Target, a DUF3757 domain-containing protein from Pseudomonas: MRKGSIGLVSAISLILSFSASAGPSWISLDETKDGLKWEAKPGSFEFSTNRNKVSVAVIAGRVVNSKTSDIALYKWYVSAADCSKKMGKLVSLGVDGEYQFDNDFMYGSGSVASSVAEFICAVADNNIKKAEGKSL

Starting design, a 64-residue minibinder: MNVTDEQIDEQIAKVLERRPDLSAEDLKRRFNRERRRFERMARERGGPYASVASFFIKLKMRYA

Computed backbone of the complex, before any changes:
């Protein structure tokens, strides 16, 4: 009995250079003409209390320089009172929770600070409504 | 912290393109005040690169 030889040469190239199912998409908040982008980390929202017992709404975010690929990581927060007033201070913390700077904001001003604060406060409102529907 | 006067003036020019109603003299005064605050913070905490990046990010968040 003779065995036939079957040469099977298969080179599987997996250079489909594109993965459609890669990790979480950052949420675009605003950008400047010089290529800075402010983005929020999905699922990072939390309510907290600062050292003065003020209720605050917090998200994790980043600033991406699209020209240099540099990234600055932040936590951003707005107080619940300032969300209700639609104006106040947006606070920027480092990843270690250390204060970096703040900006005044006012709804509808069109500033980047307003875009970030408006997003945080909108997410806070949605989370309050979700909790009330669950609790009530 | 190594924020130069040229960098300040460049940023002022960018703001004025979008907001020509603003005063260049007022922007220079405000930006110089903010630079002094960030320089103080950088001396007290270290890390002048982080302070430089934060300085321009803060300004762009208000004026861009």
């Amino acid at each position: 009995m003779r065995k036939g030889s079957i040469g099977l040469v298969s080179a599987i190239s997996l250079i489909l250079s594109f993965s459609a199912s890669a990790g979480p998409s950052w949420i675009s908040l605003d950008e400047t003409k010089d290529g800075l982008k402010w983005e929020a980390k999905p699922g990072s929202f939390e309510f907290s209390t600062n050292r003065n017992k003020v209720s605050v709404a917090v998200i994790a975010g980043r600033v991406v320089n699209s020209k240099t690929s540099d990234i600055a990581l932040y936590k951003w927060y707005v107080s619940a009172a300032d969300c209700s007033k639609k104006m106040g201070k947006l606070v920027s913390l480092g990843v270690d929770g250390e204060y970096q700077f703040d900006n005044d904001f006012m709804y509808g001003s069109g500033s980047v600070a307003s875009s970030v604060a408006e997003f945080i406060c909108a997410v806070a409102d949605n989370n309050i409504k979700k909790a009330e529907g669950k609790s009530l | 912290m190594n924020v130069t006067d040229e960098q300040i003036d460049e940023q002022i020019a960018k703001v004025l393109e979008r907001r020509p109603d603003l005063s260049a003299e007022d922007l220079k005064r405000r930006f110089n005040r903010e630079r002094r605050r960030f320089e103080r913070m950088a001396r007290e905490r270290g890390g002048p690169y982080a302070s430089v990046a934060s300085f321009f990010i803060k300004l762009k968040m208000r004026y861009a």

All structures and binding outcomes here are predictions from modeled interfaces, not measurements.

## Candidate 1: position 48

The binder mutation P48K ranks better than the starting design and becomes the baseline. This loop proline has no stable contact, and the lysine only grazes target Q100, so direct contacts do not explain the gain.

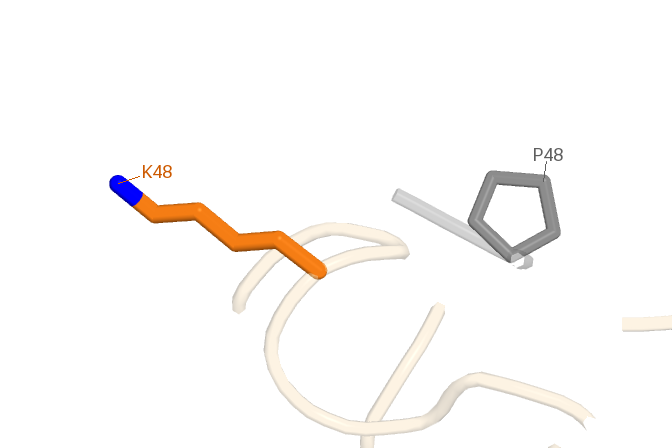
P48K, with the old binder overlaid on the new pose: old side chains are gray, new ones orange and target residues blue, though none is near enough to draw here. Only one of the repeated predictions is pictured each time, with dashes for its possible hydrogen bonds; the text follows the consensus of the predictions, so the two can differ.

## Candidate 2: positions 14, 41, 60, 61

K14Y, M41S, K60Y and M61W together rank far worse, with no reliable placement on the target. In the baseline, K14 and K60 form salt bridges with target D34, while M61 rests against target W38, F101 and V112. Lost charge pairing or crowding by tryptophan could be responsible.

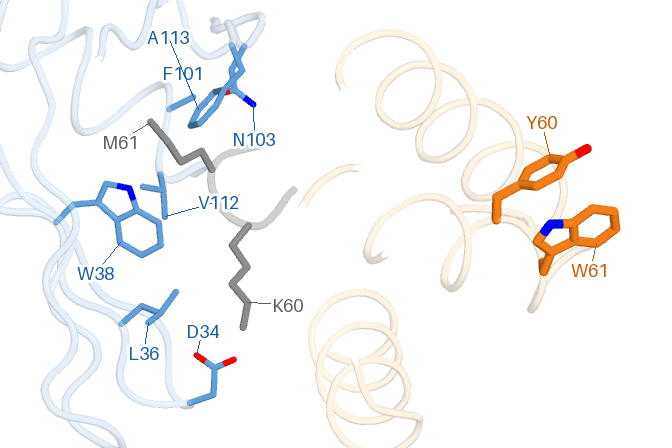
M61W and K60Y, overlaid on the earlier pose, near target D34, W38, F101 and V112.

## Candidate 3: positions 37, 41, 54, 60

With R37M, M41I, S54N and K60R, the design comes out behind in the prediction. R60 preserves the salt bridge to target D34, and N54 adds hydrogen bonds to target Y74 and Q100. However, M37 cannot replace the arginine's hydrogen bond to target Y99, and binder R45 loses its bond to that residue's backbone. These losses may outweigh the additions.

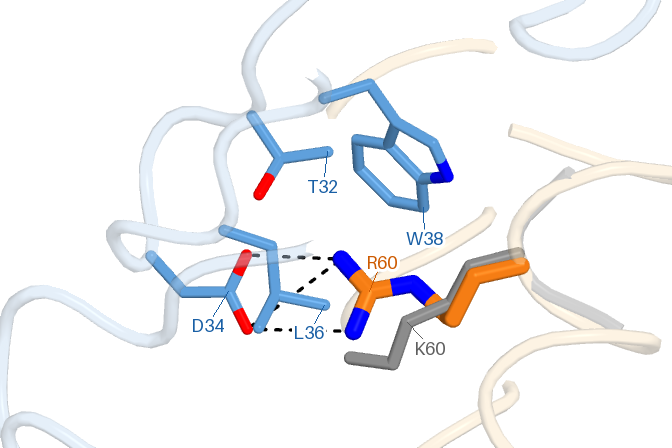
K60R beside target T32, D34, L36 and W38.

## Candidate 4: positions 48, 57, 62, 64

K48R, I57L, R62Q and A64G rank about level with the baseline, which stays. In helix 3, L57 keeps the isoleucine's contacts with target V63 and Y74 and also reaches W38 and F101. Q62 hydrogen-bonds to target N103 and the D104 backbone, while binder K14 loses its salt bridge. Extra contacts need not improve a design.

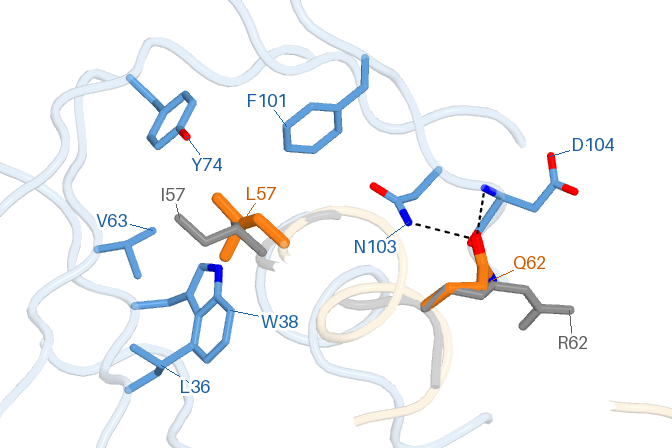
I57L and R62Q with target W38, V63, Y74, F101, N103 and D104.

## Candidate 5: positions 38, 64

The pair F38N and A64V falls far behind, and the model cannot settle on a pose. F38, in helix 2, normally lies against target F101, whereas A64 only skims the target. A small polar asparagine is a poor substitute for an aromatic ring, making F38N the likelier cause.

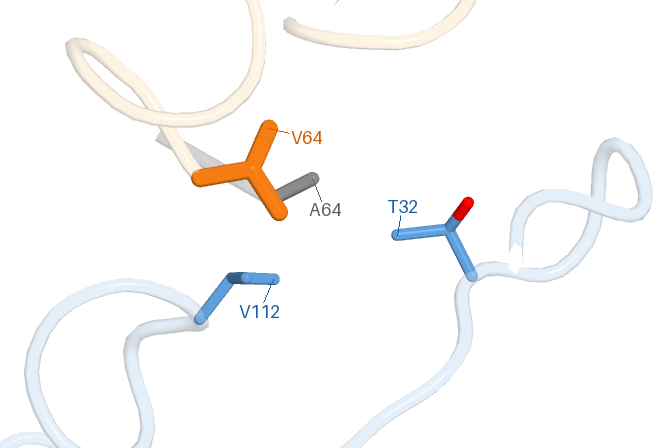
A64V near target T32 and V112.

## Candidate 6: positions 18, 37, 45, 48

Combining R18Q, R37H, R45N and K48R ranks far worse. Q18 now touches target K33 and R48 touches target E98, but the shorter H37 and N45 lose the arginines' hydrogen bonds to target Y99. Helix 2 may need long donors to reach this target loop.

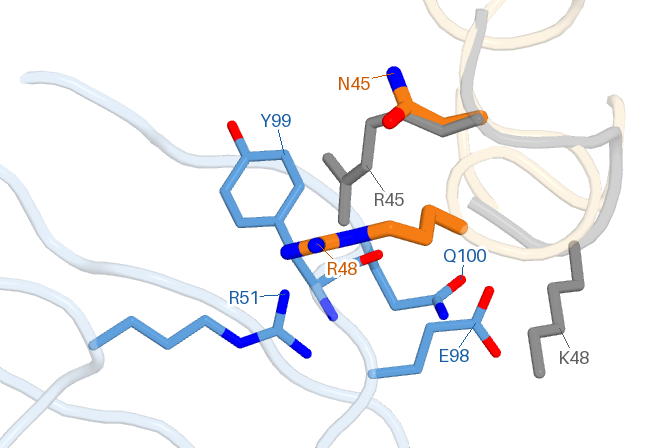
K48R and R45N, with the old binder overlaid on the new pose, near target R51, E98, Y99 and Q100.

## Candidate 7: positions 37, 45

R37N with R45T comes out far behind in the prediction, without a dependable pose. Only the arginines that bond to target Y99 change, which supports their joint importance without separating their contributions.

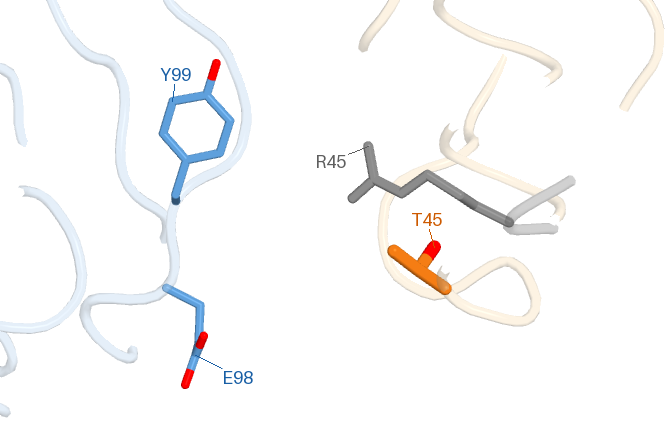
R45T beside target E98 and Y99.

## Candidate 8: positions 62, 64

R62T and A64P rank better, and both enter the baseline. The old residues only brush the target. Now T62 hydrogen-bonds to target N103, P64 sits against target V112, and binder K58 gains a bond to the target's D102 backbone. A short polar group and a rigid nonpolar ring may seat the binder's end more snugly. The gain comes despite the loss of K14's salt bridge.

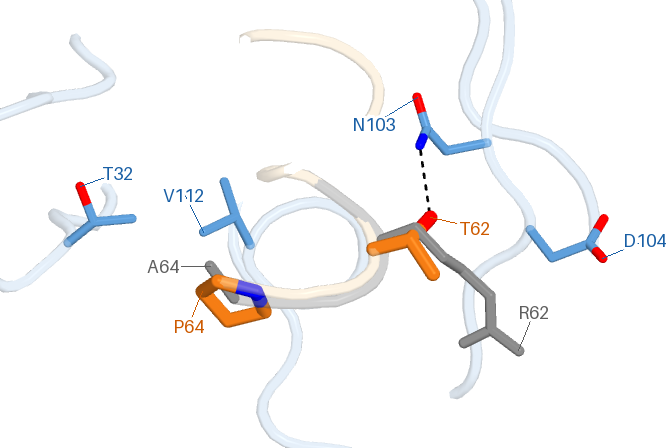
A64P and R62T with target T32, N103, D104 and V112.

## Candidate 9: position 39

E39D leaves the ranking essentially unchanged, so the baseline stands. Neither acid makes lasting contact with the target from this helix 2 position, which probably explains the tolerance.

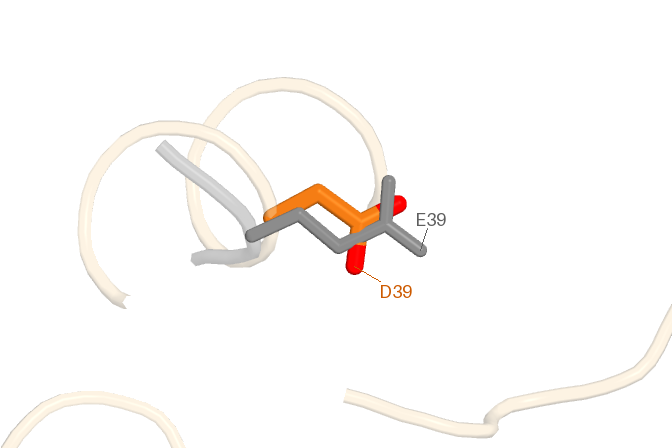
E39D, with no target residue close enough to draw.

## Candidate 10: positions 58, 60

The design with K58T and K60Y ranks worse. T58 retains contact with target F101 and N103 but loses the bond to the D102 backbone. Y60 spreads across target T32, L36 and W38, yet offers D34 a neutral hydrogen bond in place of a salt bridge. The added surface apparently does not compensate.

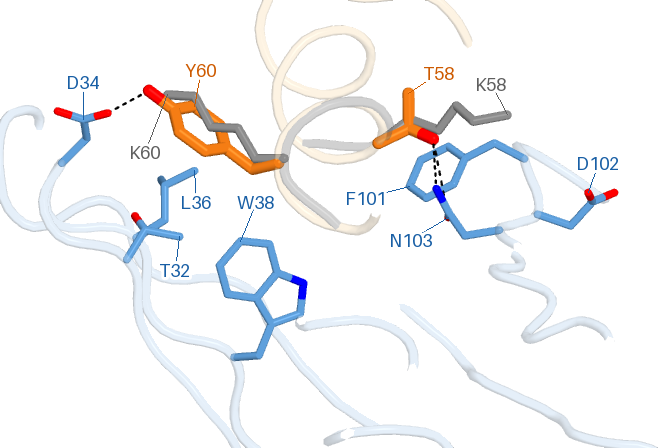
K60Y and K58T with target D34, L36, W38, F101, D102 and N103.

## Candidate 11: positions 38, 49, 58, 60

F38R, Y49F, K58E and K60F put the design far behind, with no trustworthy pose. They remove the ring that meets target F101, the hydroxyl available to target D96 and the charge paired with target D34. They also place an acid where lysine bonded to the target's D102 backbone. Any of these could contribute.

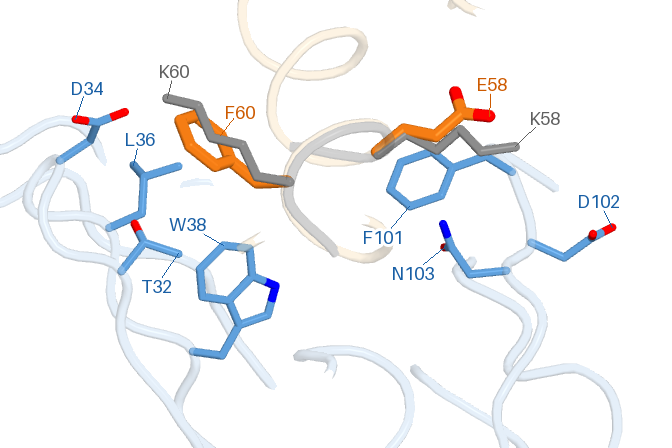
K60F and K58E near target D34, W38, F101, D102 and N103.

## Candidate 12: position 60

On its own, K60F ranks far worse. The ring lies against target D34, L36 and W38, but the salt bridge is gone. Phenylalanine offers the aspartate neither a charge nor, unlike tyrosine, a hydrogen bond. This position seems to need a polar partner for D34 more than a larger greasy surface.

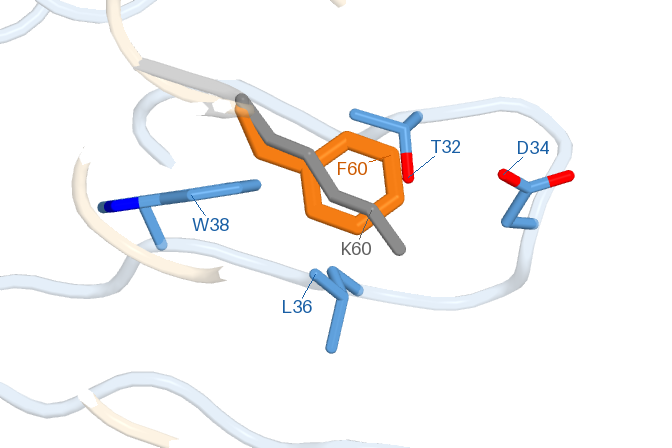
K60F against target T32, D34, L36 and W38.

## Candidate 13: positions 11, 39, 50, 51

Q11R, E39D, A50Y and S51T come out ahead in the prediction, and all are carried forward. Where alanine made no stable contact, Y50 leans on target Q100 and hydrogen-bonds to the target backbone at Y99 and Q100. Neighboring binder Y49 gains contact with target G94, D96 and Q100. R11 only grazes target D34, while D39 and T51 stay clear. The tyrosine loop is the plausible source of the gain, although A50Y is not tested alone.

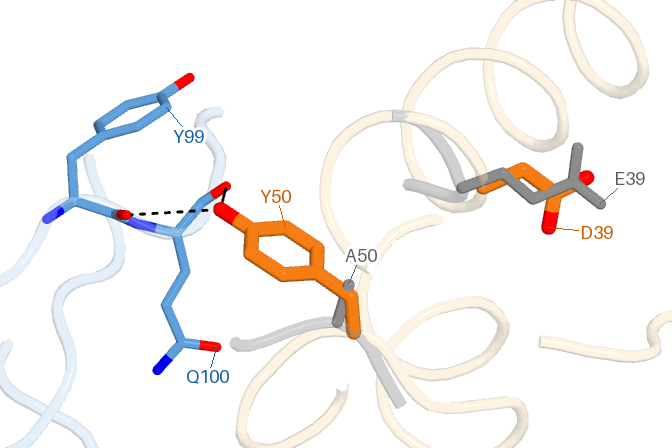
A50Y and E39D, with target Y99 and Q100.

## Candidate 14: positions 50, 54

Y50R plus S54D ranks worse than the new baseline. R50 gives up the tyrosine's bonds and merely brushes target G94, and binder Y49 loses its bond to target D96. D54 adds a hydrogen bond to target Y74 and contact with F101, seemingly too little to offset the loosened loop.

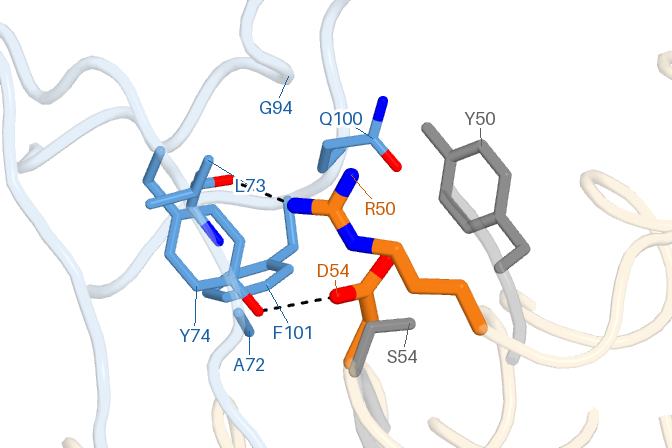
Y50R and S54D, with the old binder overlaid on the new pose, near target Y74, G94, Q100 and F101.

## Candidate 15: positions 54, 61

S54D and M61V land far behind, and their placement is uncertain. Baseline M61 reaches target W38 and F101 while its backbone bonds to that of target V112 and A113. Since S54D allowed a pose in candidate 14, suspicion falls on valine, which is short, branched and less suited to a helix.

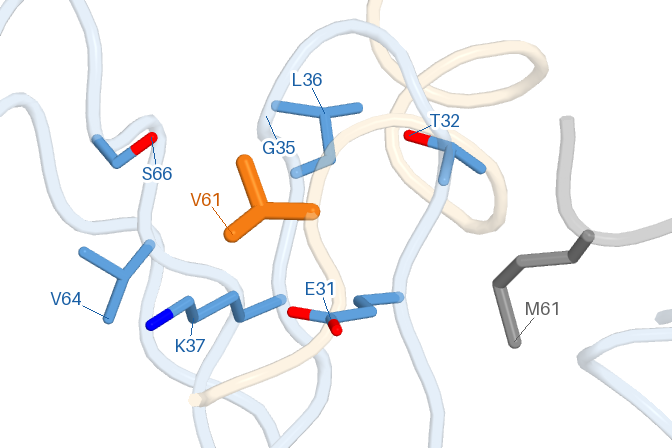
M61V, overlaid on the earlier pose, with target E31, T32, L36 and K37.

## Candidate 16: positions 37, 50, 58, 61

R37Y, Y50F, K58S and M61Q rank far worse, leaving no credible pose. The first three alter side chains that bond to the target backbone between Y99 and D102. The last puts a polar amide where methionine met target W38 and F101. Their effects cannot be separated.

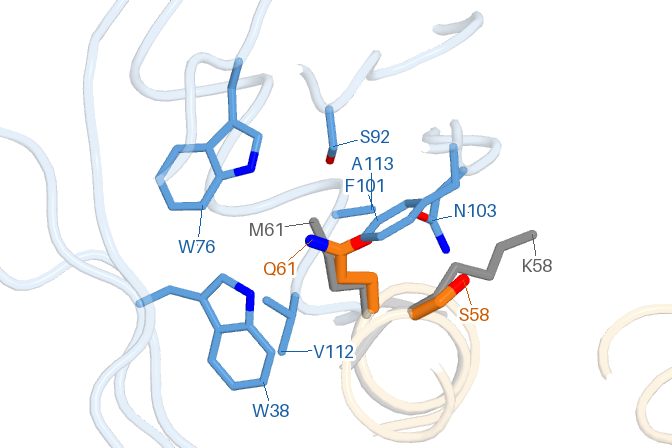
M61Q and K58S, overlaid on the earlier pose, near target W38, F101, N103 and V112.

## Candidate 17: positions 38, 49, 58, 60

With F38K, Y49W, K58H and K60Q, the prediction falls far behind the baseline. H58 keeps the lysine's contacts, but K38 hardly reaches target F101, and W49 retains only target Q100. Q60 bonds to target T32 instead of pairing with D34. Weakening several anchors at once probably explains the drop.

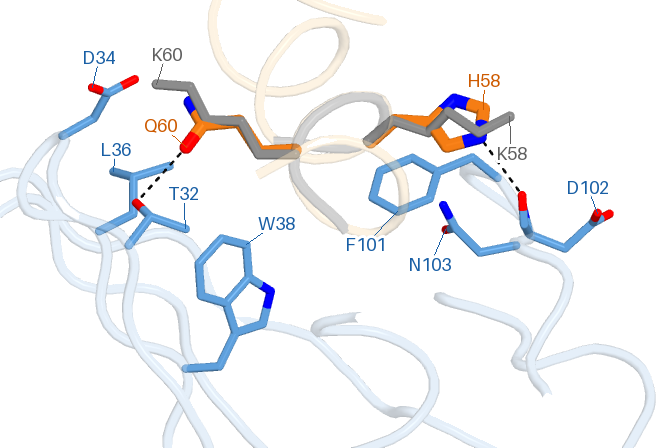
K60Q and K58H with target T32, D34, W38, F101, D102 and N103.

## The best design

Candidate 13 is best overall and ranks far better than the start, with a confidently predicted interface. It carries Q11R, E39D, P48K, A50Y, S51T, R62T and A64P.

Final sequence: MNVTDEQIDERIAKVLERRPDLSAEDLKRRFNRERRRFDRMARERGGKYYTVASFFIKLKMTYP

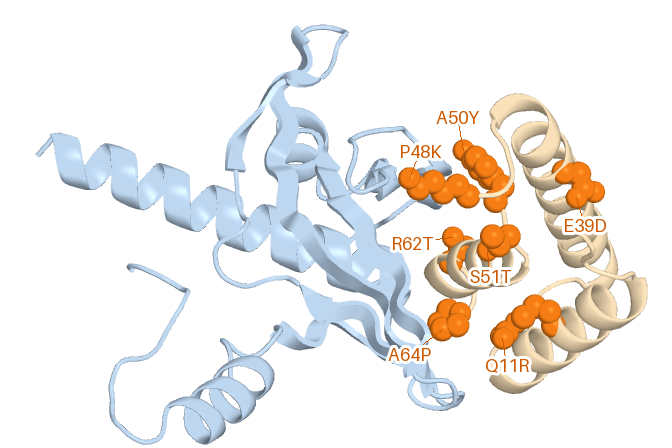
The final complex, with the target pale blue, the binder pale orange and side chains that differ from the start as orange spheres.

## What this target wants

The predictions favor a nonpolar core: binder F38 and M61 against target F101, M61 also against target W38, and isoleucine or leucine at 57 against target V63.

Around that core, they favor specific polar partners. Binder K60 supplies a positive charge for target D34, the clearest single-position result. Long arginines at 37 and 45 reach the target's E98 to Q100 stretch, while tyrosines at 49 and 50 cover the target surface from G94 to Q100 with rings and hydrogen bonds. K58 and T62 bond to target D102 and N103.

Avoid phenylalanine at 60. On the weaker evidence of combined mutations, also avoid polar residues at 38, replacing M61 and shortening both arginines. Added contacts rarely seem to repay the loss of these anchors.